# Redesigning a nanobody against a bacterial cupin domain-containing protein

The target cupin domain-containing protein: MKEINSINIMEKFSLFENEWTPHIIGELNEQYVKLCKLKNDFVWHSHENEDELFMVFKGTLLMDFRDGRTVEVKEGEILIVPKGVEHRPHTNGEIVFNLLFEPKISNYSPSAKTLVVTLCQHFKH

The starting nanobody, numbered sequentially along its chain: EVQLVESGGGLVQPGGSLRLSCAASGYSFRFYAFGWYRQAPGKGREFVAAITNDGRTFYADSVKGRFTISRDNSKNTVYLQMNSLRAEDTAVYYCAAVLVFGGSKEYWGQGTQVTVSS

Co-folded model of the target and the binder:
């Protein structure tokens, strides 16, 4: 049996510099735990069939919604965006350390799954 | 929303070369990973190549060493350089795109025909 060990999240953040690129640090059930460094503006999007959790470890994540609200997610806070809700994550020029918790493969067509698998870097140790 | 338009297909002799282009709409290009797929008559859609937002590339075994995928973020365009073409490369080639972060939707172009024949 492989050992069950803790994962130091800040150490994992120190292993990469690229922005808007999810890095898988673990799996549980049918979901990945991913880390991502966020800077500046992303695009409007939604998840048709899954909720998504954002957890901030450094900086302040700003989440825009179509009703005009912007929700701040500060260090130590989480935000759960329900399925179907359009949102736009952004920052005010700082780099935000964000953890994502989401399903491994969502409702992509079978053809697209090969492309989707290339999206994330896997940490191997 | 992203729209993808492929071009550069045509008729070419075996051993020849073609370069396909996939023009993507919008300045959000840098947030997408792109792929090329192909579909020959009577067959399913087959993965050909992929390139991530940070430039990592992936190839089907059948095209390794002959095809090169690349992207130009300043022109919002993805390319597929196809060398040493064979009859079995004959297909409609499709560009596909997915968001690299938080996306659950794929986008497809309409395709461009590549025919390798004497």
């Amino acid at each position: 049996m492989k050992e069950i060990n803790s994962i130091n999240i800040m150490e994992k953040f120190s292993l990469f510099e690229n922005e808007w690129t999810p890095h898988i640090i673990g799996e549980l059930n049918e979901q990945y735990v991913k880390l991502c460094k966020l800077k500046n503006d992303f695009v409007w999007h939604s998840h048709e069939n899954e909720d998504e959790l954002f957890m901030v470890f450094k900086g302040t994540l700003l989440m825009d919604f179509r009703d005009g609200r912007t929700v701040e997610v500060k260090e130590g806070e989480i935000l759960i965006v329900p399925k179907g809700v359009e949102h736009r994550p952004h920052t005010n020029g700082e780099i935000v350390f964000n953890l994502l918790f989401e399903p491994k493969i969502s409702n992509y067509s079978p053809s697209a799954k090969t492309l989707v698998v290339t999206l994330c870097q896997h940490f191997k140790h | 929303e992203v729209q993808l338009v492929e071009s550069g297909g045509g008729l070419v002799q075996p051993g020849g070369s073609l370069r396909l282009s996939c023009a993507a709409s919008g300045y959000s290009f840098r947030f997408y990973a792109f792929g090329w797929y192909r579909q020959a008559p009577g067959k399913g859609r087959e993965f050909v190549a992929a390139i991530t937002n940070d430039g990592r590339t992936f190839y089907a075994d059948s095209v390794k060493g002959r095809f090169t995928i690349s992207r130009d973020n300043s022109k919002n365009t993805v390319y597929l350089q196809m060398n040493s073409l064979r009859a079995e490369d004959t297909a409609v080639y499709y560009c596909a795109a997915v968001l690299v972060f938080g996306g659950s939707k794929e986008y497809w172009g309409q395709g461009t025909q590549v025919t390798v024949s004497s």

Every structure here, and every gain, loss or tie, is a computational estimate rather than a measurement.

## 1. Positions 100 and 103

In the binder's CDR3, Val100 touches target Leu119, and the Gly103 backbone hydrogen-bonds to target Tyr108. What follows from changing valine 100 to leucine and glycine 103 to phenylalanine?

Predicted affinity rises, making this mutant the incumbent, or best design so far. Leucine keeps the Leu119 contact, while phenylalanine meets target Asn107 and Tyr108 and bonds through its backbone to His47. The added nonpolar surface probably helps.

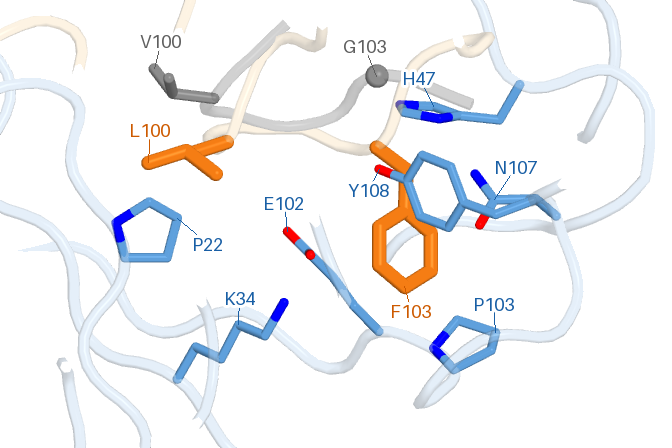
Glycine 103 to phenylalanine and valine 100 to leucine, with old side chains gray, new ones orange, and target residues including His47 and Tyr108 blue. Here and below, any dashes link polar atoms that lie close in one sampled model; only those that persist from model to model count as bonds in the text.

## 2. Positions 28, 100 and 101

Binder Ser28 touches target Val43, binder Leu100 meets Leu119, and Phe101 occupies a target pocket including Trp20, Phe42 and Leu100. How do serine 28 to proline, leucine 100 to aspartate and phenylalanine 101 to glutamine fare?

The mutant ranks far worse and is dropped. No reliable pose emerges, plausibly because polar groups now face greasy surfaces.

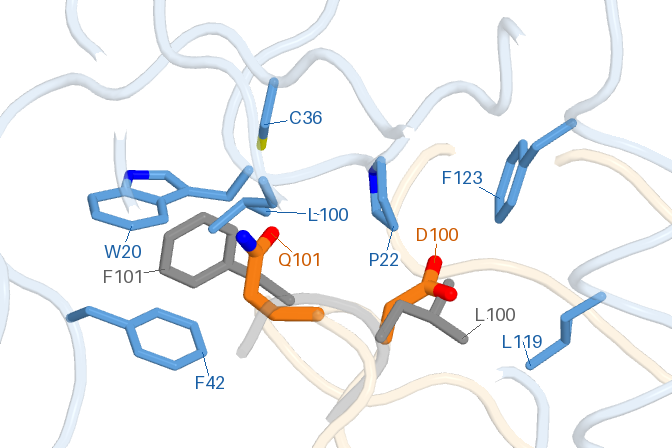
Phenylalanine 101 to glutamine and leucine 100 to aspartate, near target Trp20, Phe42 and Leu119.

## 3. Positions 35, 56 and 103

Binder Gly35 grazes target Leu115, Arg56 lies against target Phe123, and Phe103 against target Asn107 and Tyr108. What about glycine 35 to isoleucine, arginine 56 to tyrosine and phenylalanine 103 to methionine?

Predicted affinity hardly moves, so the incumbent stays. The new residues contact target Leu115, His122 and Glu102, respectively. Gains and losses may cancel.

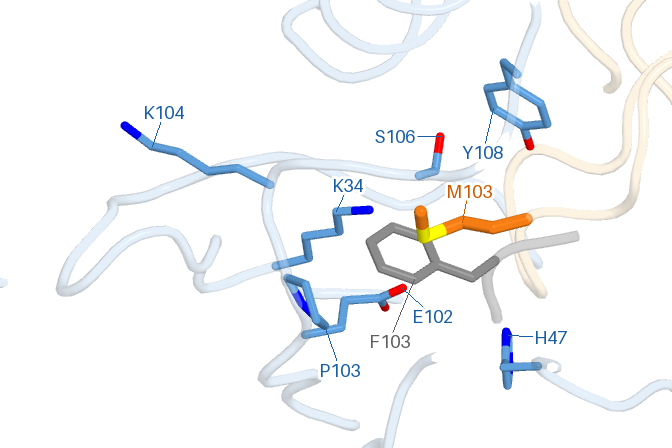
Phenylalanine 103 to methionine, near target Glu102 and Tyr108.

## 4. Positions 52 and 102

Thr52 in CDR2 touches target Phe123, while binder Gly102 skims target His45 and His47. What comes of threonine 52 to alanine with glycine 102 to leucine?

The pair is predicted to weaken binding and is discarded. Alanine shifts to target Leu119, and leucine reaches in toward target Phe42, Phe54 and Leu100. The lost Phe123 contact or crowding in the pocket could be responsible.

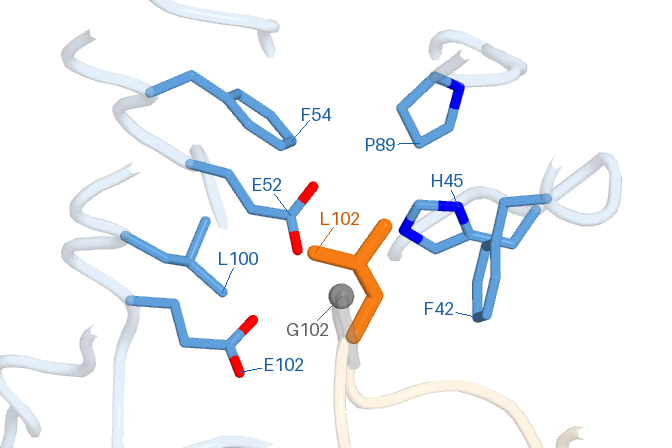
Glycine 102 to leucine, among target Phe42, His45 and Phe54.

## 5. Positions 28 and 98

Binder Ser28 rests on target Val43, and Val98 on the target's helical Leu115 and Val116. Do serine 28 to glycine and valine 98 to isoleucine matter?

The mutant ranks about level and is not kept. Glycine largely lets go of Val43 and isoleucine keeps valine's partners, suggesting that the extra carbon adds little.

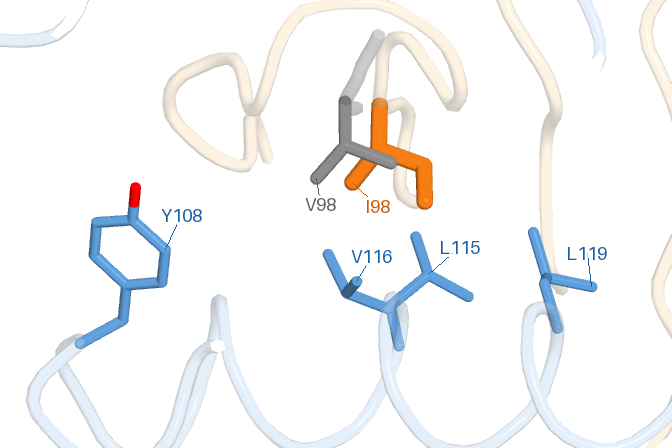
Valine 98 to isoleucine, beside target Leu115 and Val116.

## 6. Positions 31, 102 and 105

Phe31 in CDR1 covers target Trp20, Phe42 and Val43. Binder Gly102 skims target His45 and His47, and Lys105 has no lasting partner. What do phenylalanine 31 to leucine, glycine 102 to isoleucine and lysine 105 to aspartate bring?

Together they are expected to enhance affinity, and all are carried forward. Leu31 retains Trp20 and Phe42, Asp105 remains unpaired, and Ile102 contacts target Phe42 and both histidines. Binder Phe103 gains target Pro22, Tyr32 and Lys34. Isoleucine may fit the pocket's rim better than the deeper-reaching leucine did, though neither was tried alone.

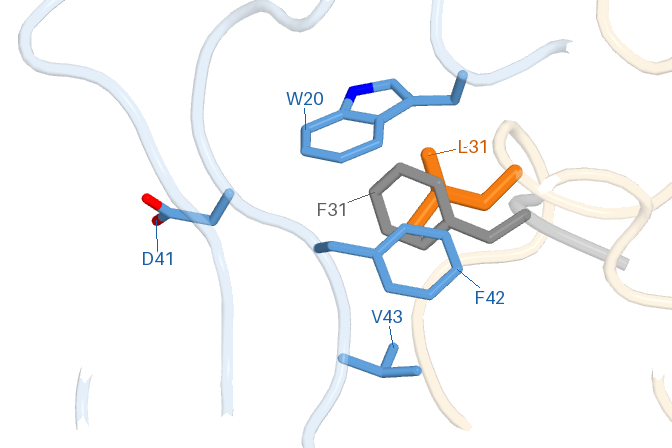
Phenylalanine 31 to leucine, beside target Trp20, Phe42 and Val43.

## 7. Positions 58, 98, 103 and 106

Binder Phe58 touches target Leu119 and His122, Val98 meets target Leu115 and Val116, and Phe103 lies near target Tyr32. Binder Glu106 hydrogen-bonds to target Thr114 and Leu115. Where do phenylalanine 58 to leucine, valine 98 to alanine, phenylalanine 103 to alanine and glutamate 106 to leucine lead?

Predicted affinity falls, and the incumbent stands. Leu58 loses His122, both alanines give up packing, and Leu106 touches the target helix without hydrogen bonds. These losses probably add up.

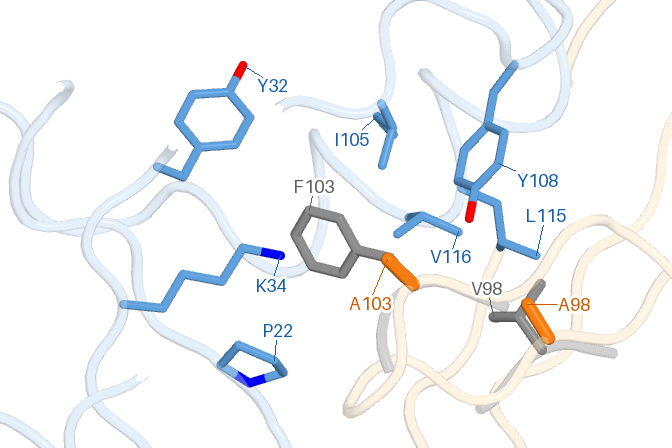
Phenylalanine 103 and valine 98 to alanine, near target Tyr32, Leu115 and Val116.

## 8. Positions 100, 102 and 103

Binder Leu100 contacts target Leu119, Ile102 the target's rim histidines, and Phe103 the target's Tyr32 patch. What happens with leucine 100 to isoleucine, isoleucine 102 to serine and phenylalanine 103 to valine?

By the model, this mutant is far less likely to bind, and it is set aside. The pose shifts: Ile100 adds target Pro22, serine hydrogen-bonds to target His47 and Glu52, and valine moves to target Glu102 and Tyr108. The new bonds apparently cannot replace the lost packing.

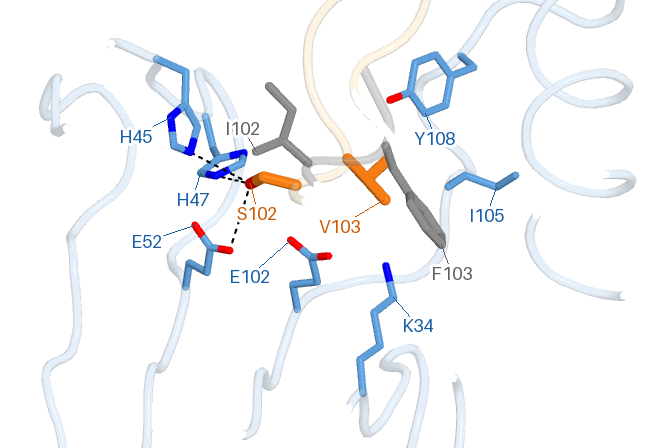
Phenylalanine 103 to valine and isoleucine 102 to serine, near target His47, Glu52 and Tyr108.

## 9. Positions 54, 58, 97 and 104

Binder Asp54 hydrogen-bonds to target Asn18, and Phe58 touches target Leu119 and His122. Binder Ala97 and Ser104 brush target Leu115 and Val116, respectively. What results from aspartate 54 to alanine, phenylalanine 58 to tyrosine, alanine 97 to phenylalanine and serine 104 to alanine?

Predicted affinity drops sharply, and none is kept. Without a trustworthy pose the cause is unclear, though a ring at 97 might crowd the base of CDR3.

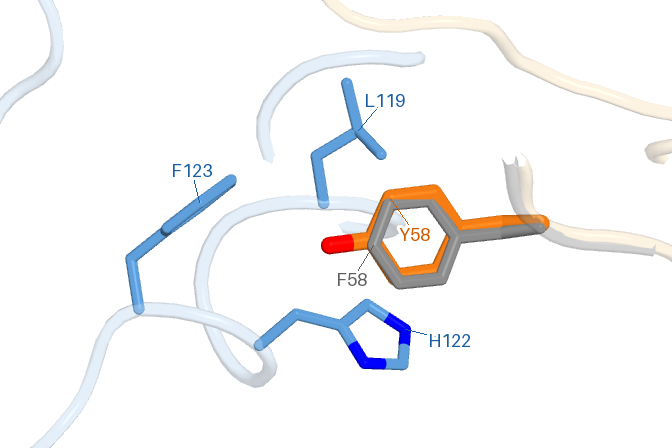
Phenylalanine 58 to tyrosine, laid onto the incumbent's pose beside target Leu119, His122 and Phe123.

## 10. Positions 31, 101, 102 and 103

Binder Leu31 touches target Trp20 and Phe42, while Phe101, Ile102 and Phe103 occupy the target's pocket, rim and Tyr32 patch. What about leucine 31 to phenylalanine, phenylalanine 101 to methionine, isoleucine 102 to alanine and phenylalanine 103 to glycine?

This set is expected to reduce affinity and is dropped. Phe31 regains target Val43 and methionine keeps the pocket contacts, but alanine loses target Phe42 and glycine leaves the patch. Reduced CDR3 bulk is a likely cause.

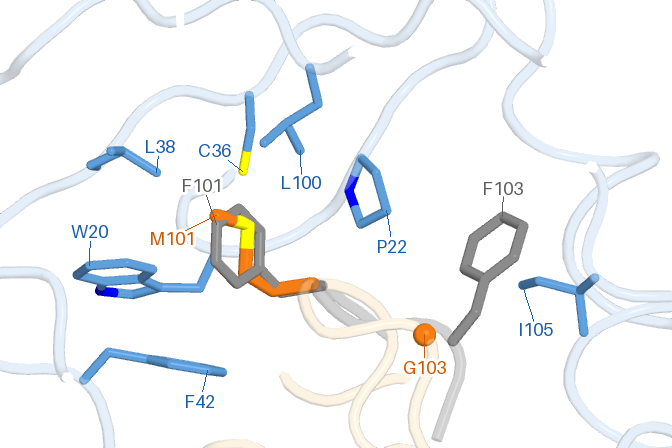
Phenylalanine 101 to methionine and phenylalanine 103 to glycine, near target Trp20, Pro22 and Phe42.

## 11. Positions 50 and 99

Binder Ala50 sits against target Leu119, and Leu99 against target Phe42. How does the interface respond to alanine 50 to valine and leucine 99 to asparagine?

The mutant ranks far below the incumbent, which remains. The model finds no dependable pose. Valine may be too bulky, or asparagine too polar for its aromatic neighbor.

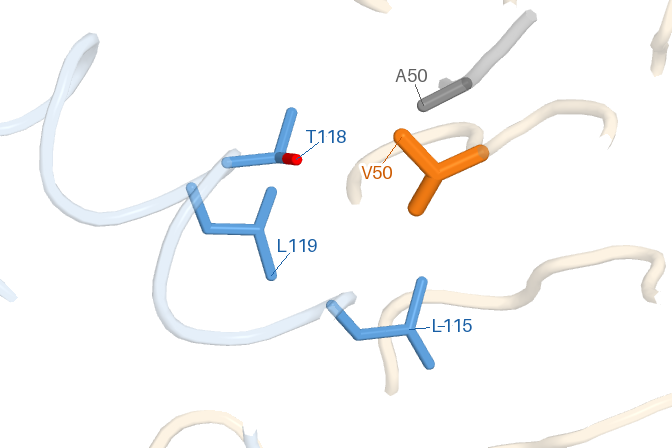
Alanine 50 to valine, near target Leu115, Thr118 and Leu119.

## 12. Position 104

Binder Ser104 only grazes target Val116. What does serine 104 to alanine do alone?

It is predicted to weaken binding, so serine stays. The alanine backbone bonds to target Tyr108, while binder Tyr37 and Asn53 lose bonds to target Lys113 and Glu19. Local contacts do not explain the result, but serine may help shape the loop.

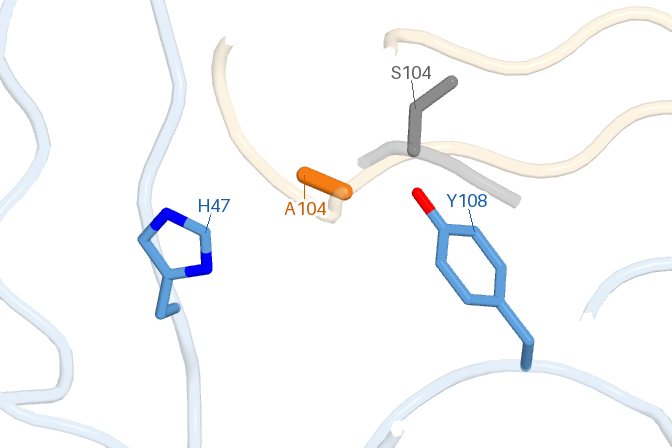
Serine 104 to alanine, near target His47 and Tyr108.

## 13. Positions 101 and 106

Binder Phe101 fills the pocket, and Glu106 bonds to target Thr114 and Leu115. What is the effect of phenylalanine 101 to leucine with glutamate 106 to arginine?

Predicted affinity falls steeply, leaving the incumbent in place. Leucine stays in the pocket but loses target Leu38, and arginine touches target Ser111 and Ala112 without hydrogen bonds. Both poorer filling and lost bonds could contribute.

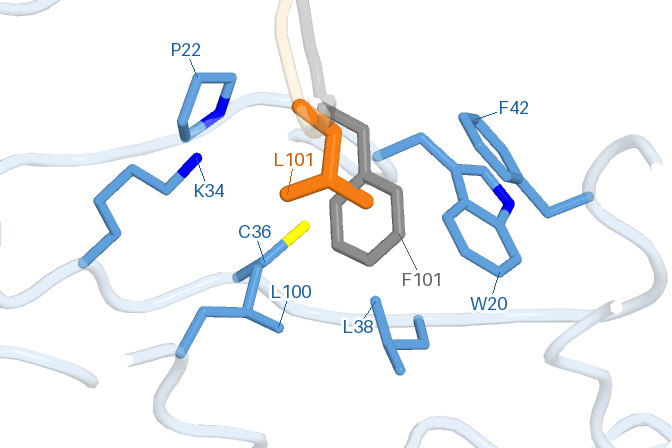
Phenylalanine 101 to leucine, among target Trp20, Leu38 and Phe42.

## 14. Position 106

Binder Glu106 hydrogen-bonds to target Thr114 and the Leu115 backbone. What does glutamate 106 to threonine do alone?

The substitution is predicted to strengthen binding and joins the incumbent. Thr106 bonds to the backbone of target Ala112, Thr114 and Leu115, and binder Asp105 now forms a salt bridge with target Lys113. A short hydroxyl side chain probably suits this backbone, supplying bonds that leucine and arginine did not.

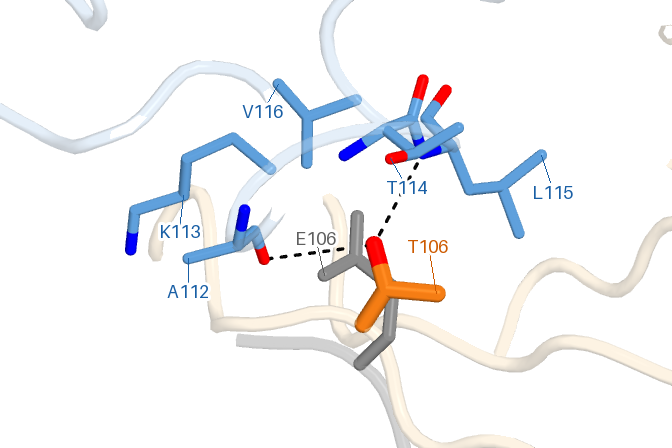
Glutamate 106 to threonine, beside target Ala112 through Val116.

## 15. Positions 52, 54, 56 and 103

Binder Thr52 and Arg56 touch target Phe123, Asp54 bonds to target Asn18, and Phe103 covers the target's Tyr32 patch. How do threonine 52 to isoleucine, aspartate 54 to glycine, arginine 56 to serine and phenylalanine 103 to tyrosine fare?

The mutant ranks better and becomes the incumbent. Ile52 spans target Asn18, Leu119 and Phe123, while Gly54 and Ser56 make no stable contact. Tyr103 keeps most of phenylalanine's partners. Broader packing at 52 may outweigh the lost contacts, although no substitution is isolated.

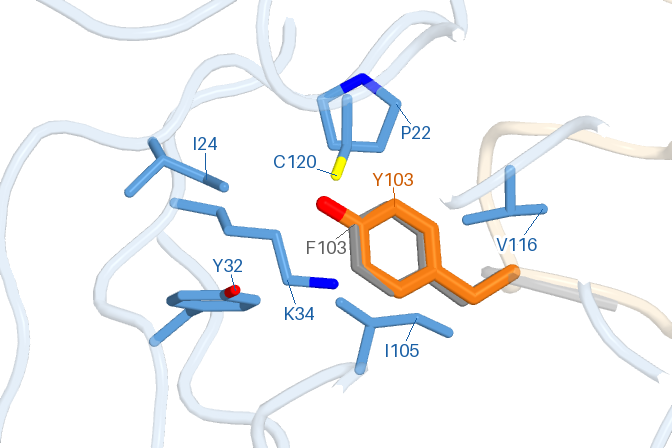
Phenylalanine 103 to tyrosine, among target Tyr32, Lys34, Ile105 and Val116.

## What the target wants

The best design overall combines mutants 1, 6, 14 and 15 and ranks far above the start, with a confidently predicted interface.

Its sequence: EVQLVESGGGLVQPGGSLRLSCAASGYSFRLYAFGWYRQAPGKGREFVAAIINGGSTFYADSVKGRFTISRDNSKNTVYLQMNSLRAEDTAVYYCAAVLLFIYSDTYWGQGTQVTVSS

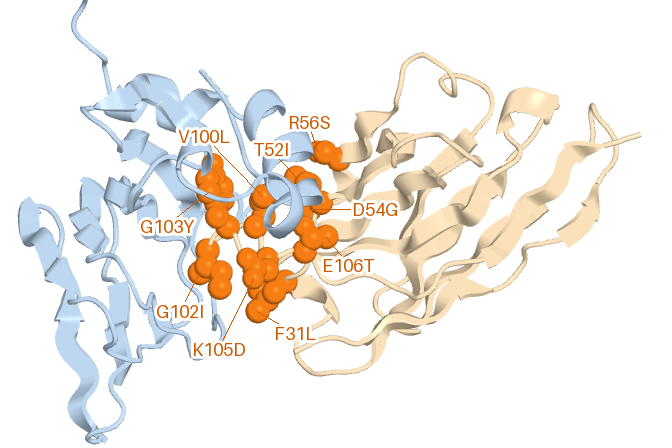
The final complex, with the target pale blue, the binder pale orange and side chains that differ from the start as orange spheres.

The predictions favor a nonpolar CDR3 tip. Binder Phe101 fills the pocket of target Trp20, Cys36, Leu38, Phe42 and Leu100, and every mutant replacing it ranks worse, though always alongside other substitutions. Binder Leu31, Leu99 and Ile102 surround target Phe42, and an aromatic ring at binder position 103 suits target Tyr32, Lys34, Ile105 and Val116.

Along the target's helix, they favor nonpolar binder side chains: Val98 and Leu100 near target Val116, and Ala50, Ile52 and Phe58 around target Leu119. Polar groups are preferred where the helix begins, with binder Thr106 and Tyr37 bonding to its backbone and Asp105 pairing with target Lys113.

The clearest substitution to avoid is serine 104 to alanine. The combined mutants also argue, less directly, against polar residues at binder positions 99 to 102, small ones at 103, added bulk at 50 or 97, and leucine or arginine at 106.